# Reshaping a nanobody against a bacterial non-canonical purine NTP pyrophosphatase

The nanobody covers a mixed surface on this bacterial non-canonical purine NTP pyrophosphatase: helices bearing glutamates and lysines, beside a loop rich in prolines and aromatic rings.

Target sequence: MKVLLASGNPGKIEEYTKFLSEAGIEIETLKSLDIKNGFEERGQTFTENAQGKAIYYYQIAKIPTIAEDSGLEIDYLNGEPGVKSRRWLGYTLSDEEALRLLKEKIQHIPPNKRSARFTAVTCLVKSEKEIHTVHHAITGQLTDEVNKYFPPGFPYRALFIENTFRKYLMDLSEDEYSQINHRKKNIEEIIKYL

Starting binder: QVQLQESGGGLVQPGGSLRLSCAASGFTISDVSMSWVRQAPGEGREWVSVIWSVDGDTYYVDSVKGRFTIARDNVKNTLYLLMDSLKSDDTAVYYCAKNRAGWPILSIEYWGQGTQVTVSS

Predicted structure:
């Protein structure tokens, strides 16, 4: 079975490919199918963006299609940056600018009100009449102490302590991250429909 | 057995160039994401660059954008870091790293021994 992963984010593509291939599912990418059409995210929620993207690329490729929208949500800021997070992480601000901005915003949040989460919404369009949407989140607390050991393109992880093990995400062992990995949980649910 | 062996470091003047090489064995370099990570004297590690296995996209820390280029040669099974316009702040031990496939995002599975780069006038 072939599934289109409608993402331009190589980290997401690697993560989805790992878990889907372990289930015997073959992955196509926008690049492997030479799909050059862009998708304009106009939704107000992760769900609207994930569903819109999956439907759009399903109509082009005519095979089962998976799409995701994800980002950081800060409770004190009414869920900001939310759907805007993805545009910040790789393409709008430098990593240093993004860290500086977030650190400045944290200073105006009371220390006991710094709850936040990384949310991922995954949508599968299996056919014109079969659409599945799932979501999970890694919950945590913002901190004002930067962990400079973070991968390029993921600056917000430098200021986030997850709630289960009380560690920066980059400090988790593989087993620890596997227990909280929101994207892995979405994939495990989505595989059931394939 | 996975092995990563770096070479090409050395002493260079500001504005100079170097090419770091990382010969890989025990795995196919194009099957996984690969990274360069550096550690300056007395400091923590800094992720310098990534080349993703999927689509071959590259990412760089802001301080090296436009000056450094990560590349791989799949025939020689070798990763490169092309460093131009070197600054004293680039002085560090540079490690080649094999990323763990698929997760945690960019977690490192194997490290090379490191090669010293010193930028001094």
């Amino acid at each position: 079975m072939k599934v289109l992963l409608a993402s331009g984010n190589p980290g997401k593509i690697e993560e989805y490919t790992k878990f889907l291939s372990e289930a015997g599912i073959e992955i196509e990418t926008l690049k492997s199918l030479d799909i050059k059409n862009g998708f304009e995210e106009r939704g107000q929620t992760f769900t609207e963006n994930a569903q819109g993207k999956a439907i759009y690329y399903y109509q082009i490729a005519k095979i089962p299609t998976i799409a995701e929208d994800s980002g950081l949500e800060i409770d004190y800021l009414n869920g900001e940056p939310g759907v805007k997070s993805r545009r910040w992480l790789g393409y709008t601000l430098s990593d240093e600018e993004a860290l500086r901005l977030l650190k400045e915003k944290i200073q105006h949040i009371p220390p006991n009100k710094r709850s936040a989460r990384f949310t991922a919404v995954t949508c599968l369009v299996k056919s014109e009449k079969e659409i599945h949407t799932v979501h999970h989140a890694i919950t945590g607390q913002l901190t004002d102490e930067v962990n400079k050991y973070f991968p390029p393109g993921f600056p917000y992880r430098a200021l986030f302590i997850e709630n289960t093990f009380r560690k920066y995400l980059m400090d988790l062992s593989e087993d620890e991250y596997s227990q909280i990995n929101h994207r892995k949980k979405n994939i495990e649910e989505i595989i059931k429909y394939l | 057995q996975v092995q990563l062996q770096e070479s090409g470091g050395g002493l260079v003047q500001p504005g100079g160039s170097l090419r770091l090489s990382c010969a890989a064995s025990g795995f196919t370099i194009s099957d996984v994401s690969m990274s360069w990570v550096r550690q300056a004297p007395g400091e923590g590690r800094e992720w310098v660059s990534v080349i993703w296995s999927v689509d071959g996209d590259t990412y760089y820390v802001d301080s090296v954008k436009g000056r450094f280029t990560i590349a791989r040669d799949n025939v020689k099974n070798t990763l490169y870091l092309l460093m131009d316009s070197l600054k004293s702040d680039d002085t560090a031990v540079y490690y080649c790293a094999k990323n763990r496939a698929g997760w945690p995002i960019l977690s490192i599975e194997y490290w090379g021994q490191g090669t010293q780069v010193t930028v001094s006038s």

All structures and binding changes here are computed predictions, not measurements. Residues are numbered sequentially along each chain, not by an antibody scheme. Each step applies its swaps to the parent, the best design so far.

## Step 1

How should the W52N, Y59R variant rank against the parent?

Prediction: About level, so the parent stays. In CDR2, Asn52 gives up tryptophan's contacts with target Gly11 and Glu14 but hydrogen-bonds to the backbone of target Pro10. Arg59 touches target Pro10 and Pro152, though it nears the like-charged Arg86. Gains and losses may cancel.

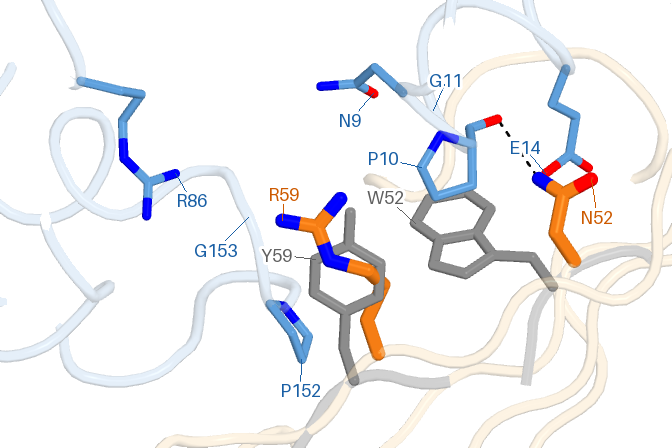
W52N and Y59R near target Pro10, Glu14, Arg86 and Pro152, with old side chains gray, new ones orange and target residues blue. Only one of the repeated predictions is pictured each time, with dashes for its possible hydrogen bonds; the discussion ignores those that don't recur across predictions.

## Step 2

Is the D57W, W103E variant a stronger or weaker binder than the parent?

Prediction: Weaker, and it is dropped. The parent's CDR2 Asp57 only grazes the target, while CDR3 Trp103 rests against target Glu15, Tyr177 and Asn181. The variant cannot be placed reliably, but trading a broad ring for an acid beside Glu15 is a plausible cost.

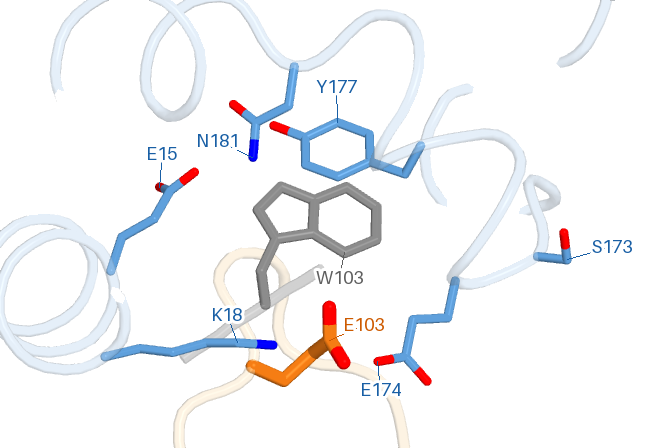
W103E with target Glu15, Glu174, Tyr177 and Asn181.

## Step 3

Would one expect the S53W, L106G variant to bind less well than the parent?

Prediction: No, better binding is expected, and both swaps carry forward. CDR2 position 53 trades hydrogen bonds to target Glu14 for a ring lying against target Thr17. In CDR3, Leu106 only brushes target Pro151 and Met170, and glycine makes no lasting contact. Either added packing or a freer loop could explain the gain.

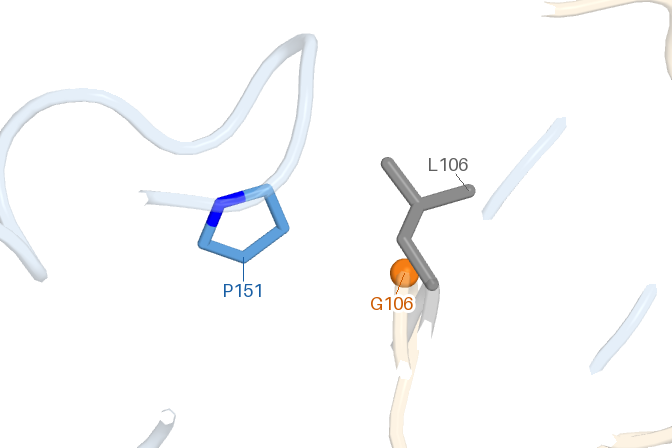
L106G beside target Pro151.

## Step 4

Do S33N and W103K strengthen binding?

Prediction: No, binding gets far weaker, and the parent stays. The swaps remove CDR1 Ser33, which hydrogen-bonds to target Glu14, and the ring that meets target Glu15 and Tyr177. No dependable pose emerges, and either loss could be responsible.

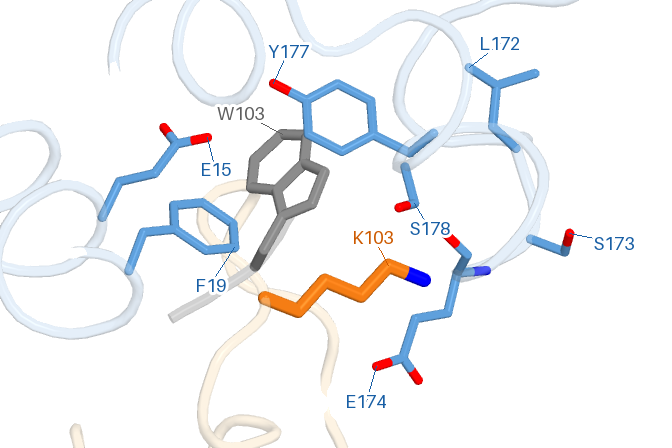
W103K among target Glu15, Glu174 and Tyr177.

## Step 5

Tighter or looser binding after W52F and P104L?

Prediction: Neither, really, so neither swap is kept. Phe52 covers target Pro10 and Gly11 as tryptophan does, suggesting that a smaller ring suffices. In CDR3, position 104 exchanges target Tyr177 for Gly11 and Phe154, while binder Ile105 loses Gly11. Packing seems merely redistributed.

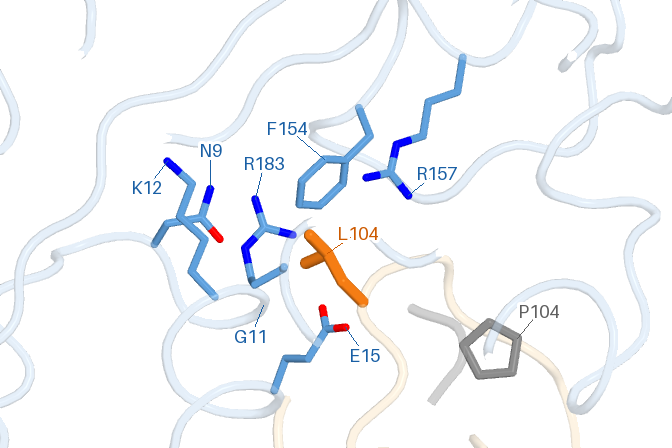
P104L near target Gly11 and Phe154, with the old binder laid onto the new pose.

## Step 6

In what direction, if any, would D57M and W103K move binding?

Prediction: Sharply downward, and both are discarded. Met57 still touches target Pro10 but lacks the salt bridge that this parent's Asp57 makes with target Lys31. Lys103 keeps target Tyr177 but loses Glu15, and the binder shifts. A positive charge appears to be no substitute for the ring, even near glutamates.

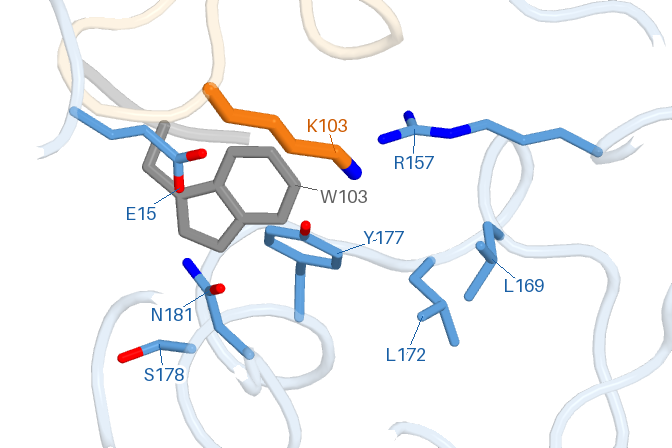
W103K with target Glu15, Arg157 and Tyr177.

## Step 7

Where should the W52H, V54D variant rank against the parent?

Prediction: Far below it, so the parent stands. In the parent's CDR2, Trp52 covers target Pro10 and Gly11, and Val54 meets target Ile13. The variant has no trustworthy pose. Since position 52 tolerates asparagine and phenylalanine, suspicion falls on placing an acid against nonpolar Ile13.

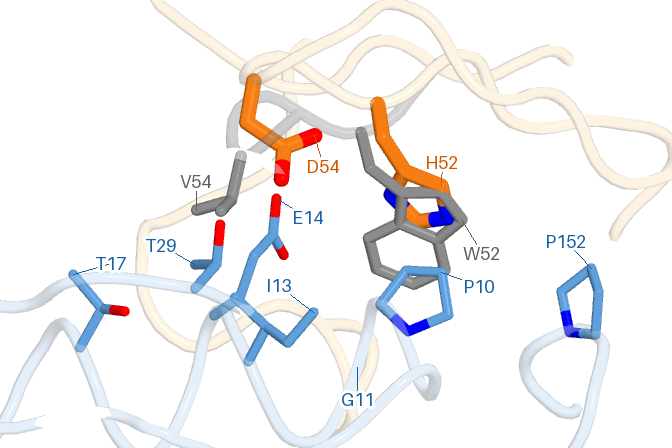
W52H and V54D near target Pro10, Gly11, Ile13 and Glu14.

## Step 8

Is the G102E, G106I variant a stronger or weaker binder?

Prediction: Much weaker, and it is set aside. In the parent's CDR3, Gly102 skims target Glu14, Glu15 and Lys18, while Gly106 has no steady partner. The new contacts are uncertain, but Glu102 might repel the glutamates, and either side chain might restrict the loop.

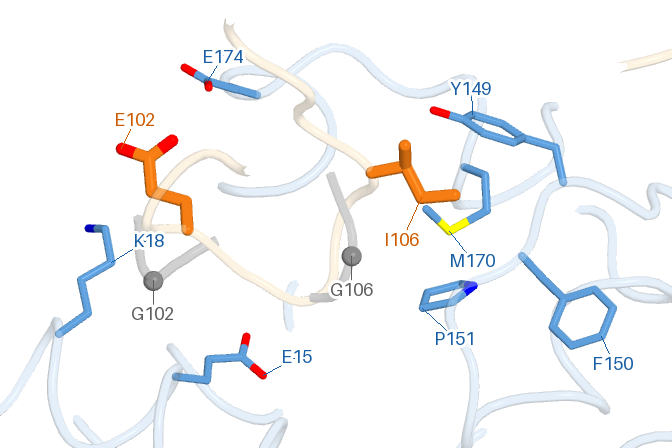
G102E and G106I with target Glu15, Lys18, Pro151 and Met170.

## Step 9

Would one anticipate poorer binding with Y59L and G102R?

Prediction: Yes, weaker binding is anticipated, so the parent remains. Leu59 keeps target Pro152 but loses the packing and hydrogen bond that tyrosine makes with target Asp95. Arg102 turns glycine's slight contacts into a salt bridge with target Glu22, which apparently cannot offset the loss of the tyrosine or the glycine.

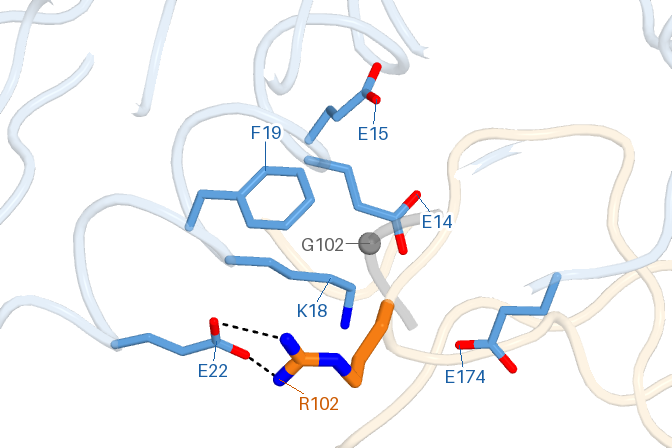
G102R near target Glu14, Glu15, Lys18 and Glu22.

## Step 10

Do S33N, W103Y and I105V strengthen binding?

Prediction: No, it weakens, and none is kept. Asn33 preserves the hydrogen bond to target Glu14. Tyr103 holds target Tyr177 but exchanges Glu15 for Glu174, and CDR3 position 105 leaves target Gly11, Glu15 and Phe154 for Pro151. Uncovering Glu15 may be part of the cost.

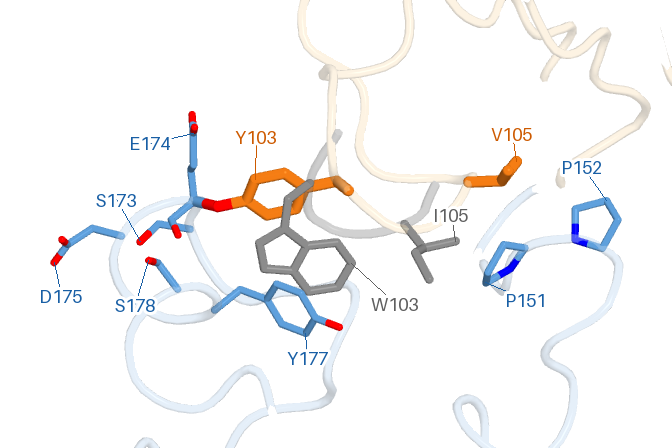
W103Y and I105V with target Pro151, Glu174 and Tyr177.

## Step 11

Tighter or looser after A101D, S107F and I108V in CDR3?

Prediction: About the same, so the parent stays. Phe107 lies against target Met170 and Tyr177, where serine hardly reaches Met170, and position 108 remains peripheral. Unlike alanine, Asp101 brings a negative charge near target Glu14, and binder Ile105 loses target Gly11 and Phe154. These costs may cancel the added packing.

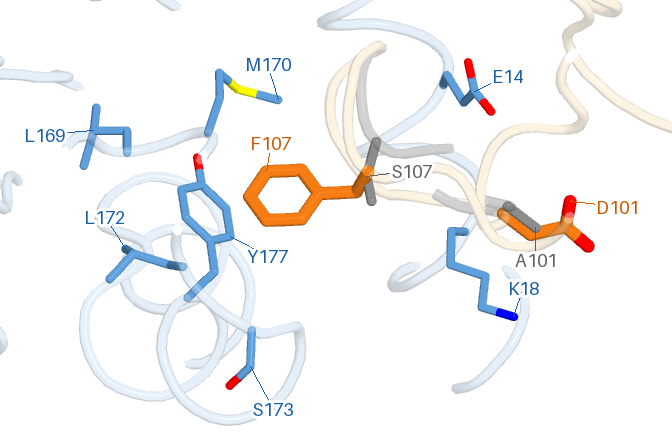
A101D and S107F near target Glu14, Met170 and Tyr177.

## Step 12

Which way, if any, would S33N, Y59N and G102P move binding?

Prediction: Downward, and all are dropped. Asn33 still hydrogen-bonds to target Glu14, while Asn59 keeps target Pro152 but loses Asp95. Pro102 presses on target Glu14 and Lys18, and binder Trp53 leaves target Thr17. Proline may constrain a loop that favors glycine, though its effect is not isolated.

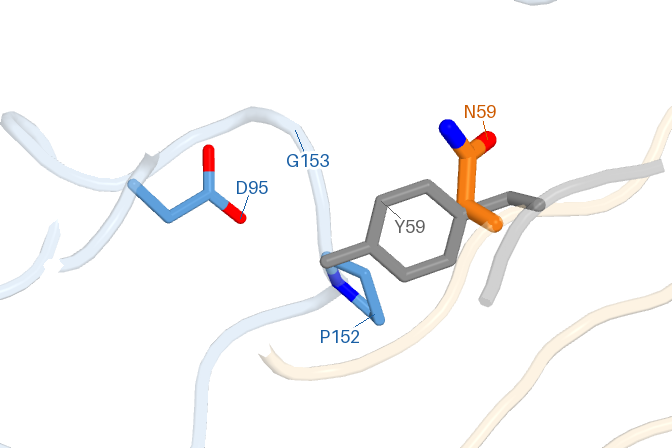
Y59N with target Asp95, Pro152 and Gly153.

## Step 13

How should the D57A, Y59H variant rank against the parent?

Prediction: Roughly level, and the parent is retained. Ala57 loses the salt bridge to target Lys31, and His59 loses target Asp95 while keeping Pro152. Those polar links seem dispensable, although new contacts from binder Trp53 to target Glu14 and binder Trp103 to target Ser178 may compensate.

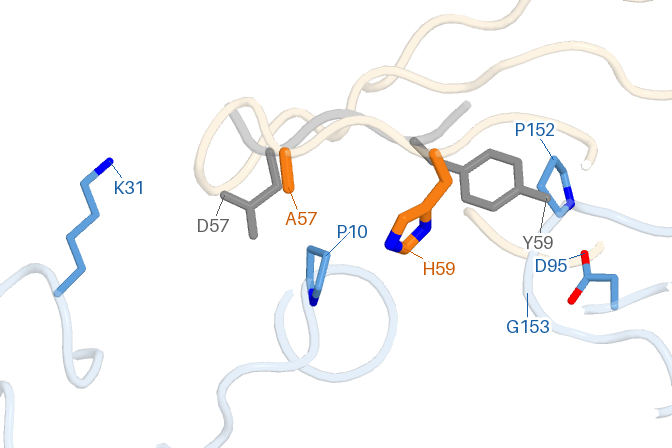
D57A and Y59H near target Pro10, Lys31, Asp95 and Pro152.

## Step 14

Is the I105R, G106F variant stronger or weaker than the parent?

Prediction: Weaker, so it goes no further. Arg105 replaces isoleucine's packing with a hydrogen bond to the backbone of target Gly11 and a salt bridge to Glu15, but approaches target Arg183. Phe106 reaches target Met170, which glycine does not. Charge repulsion or lost flexibility may outweigh these contacts.

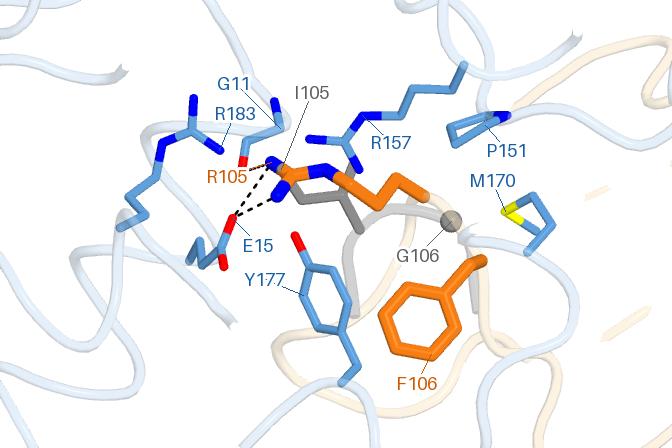
I105R and G106F with target Gly11, Glu15, Met170 and Arg183.

## Step 15

Would one expect W52Y and D57S to impair binding?

Prediction: No, better binding is expected, and this becomes the parent. Tyr52 keeps target Pro10 and meets Glu14 in place of Gly11. Ser57 gives up the bridge to target Lys31 and only grazes Pro10. Binder Val37, Trp53 and Val54 gain contacts with target Tyr149, Glu14 and Pro10 respectively, so the pair may let the binder settle more snugly.

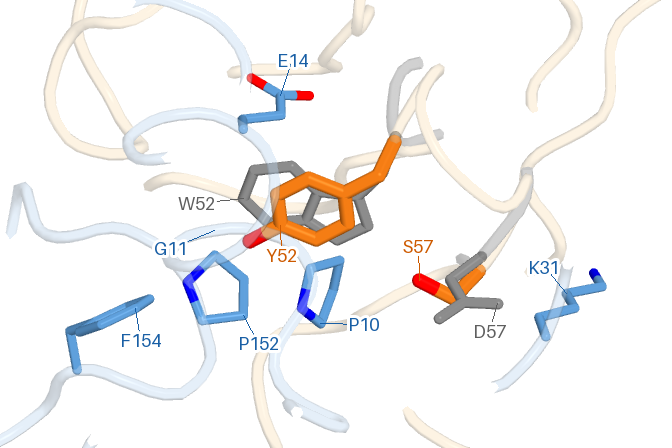
W52Y and D57S near target Pro10, Gly11, Glu14 and Lys31.

## Step 16

Do A101K, I105D and S107G strengthen binding?

Prediction: Yes, and all three are kept. Asp105 loses isoleucine's contact with target Pro151, retains Phe154 and hydrogen-bonds through its own backbone to target Arg157. Lys101 and Gly107 remain as peripheral as the residues they replace. Binder Arg100 trades its salt bridge with target Glu174 for a hydrogen bond to the backbone of target Leu172, and the backbone of binder Gly102 bonds to target Glu14. The gain may come from CDR3 adjusting as a whole.

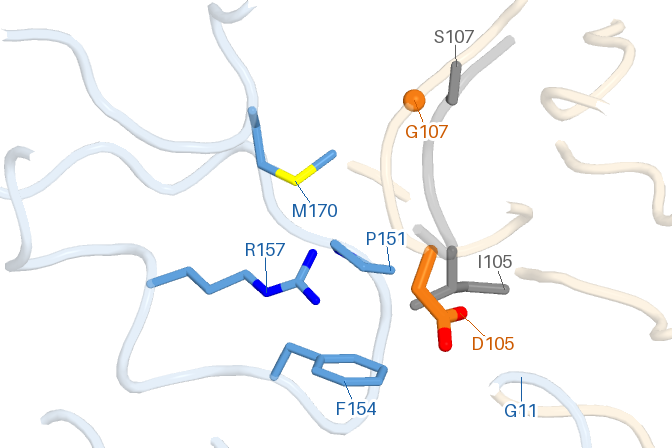
I105D and S107G with target Pro151, Phe154, Arg157 and Met170.

## What does this target want from a binder?

The best design combines S53W, L106G, W52Y, D57S, A101K, I105D and S107G, and is predicted to bind far better than the start, with a confidently modelled interface.

Final binder: QVQLQESGGGLVQPGGSLRLSCAASGFTISDVSMSWVRQAPGEGREWVSVIYWVDGSTYYVDSVKGRFTIARDNVKNTLYLLMDSLKSDDTAVYYCAKNRKGWPDGGIEYWGQGTQVTVSS

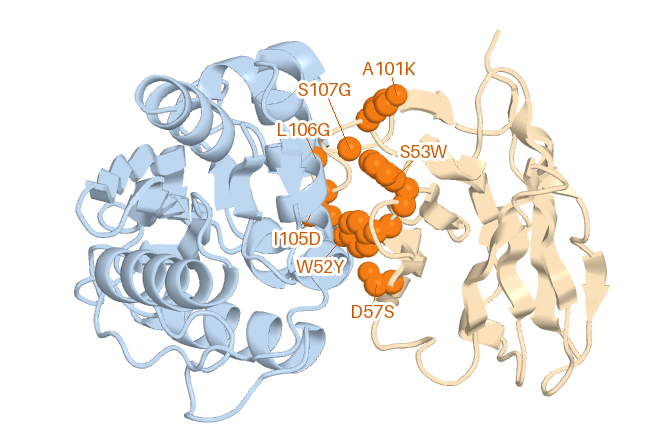
The final complex, with the target pale blue, the binder pale orange and side chains that differ from the start as orange spheres.

The predictions favor aromatic and nonpolar side chains at binder positions 52 to 54, covering target Pro10, Gly11, Ile13 and Glu14. Glu14 also takes hydrogen bonds from binder Ser33, Trp53 and the Gly102 backbone. Framework Val37, Arg45, Trp47 and Trp111, with CDR2 Tyr59, hold the target loop from Tyr149 to Pro152, though no step tests the framework.

In CDR3, they favor Trp103 against target Glu15, Glu174 and Tyr177, glycine at 102 and 106, and Asp105 beside target Phe154 and Arg157. Binder position 57 can be small and uncharged.

Because swaps always come in groups, the warnings are inferences. The predictions argue against replacing binder Trp103 or Gly102, restoring bulk at 106, or placing an acid at 54 or arginine at 105. On this charged surface, they appear to reward close fit and backbone hydrogen bonds more than added salt bridges.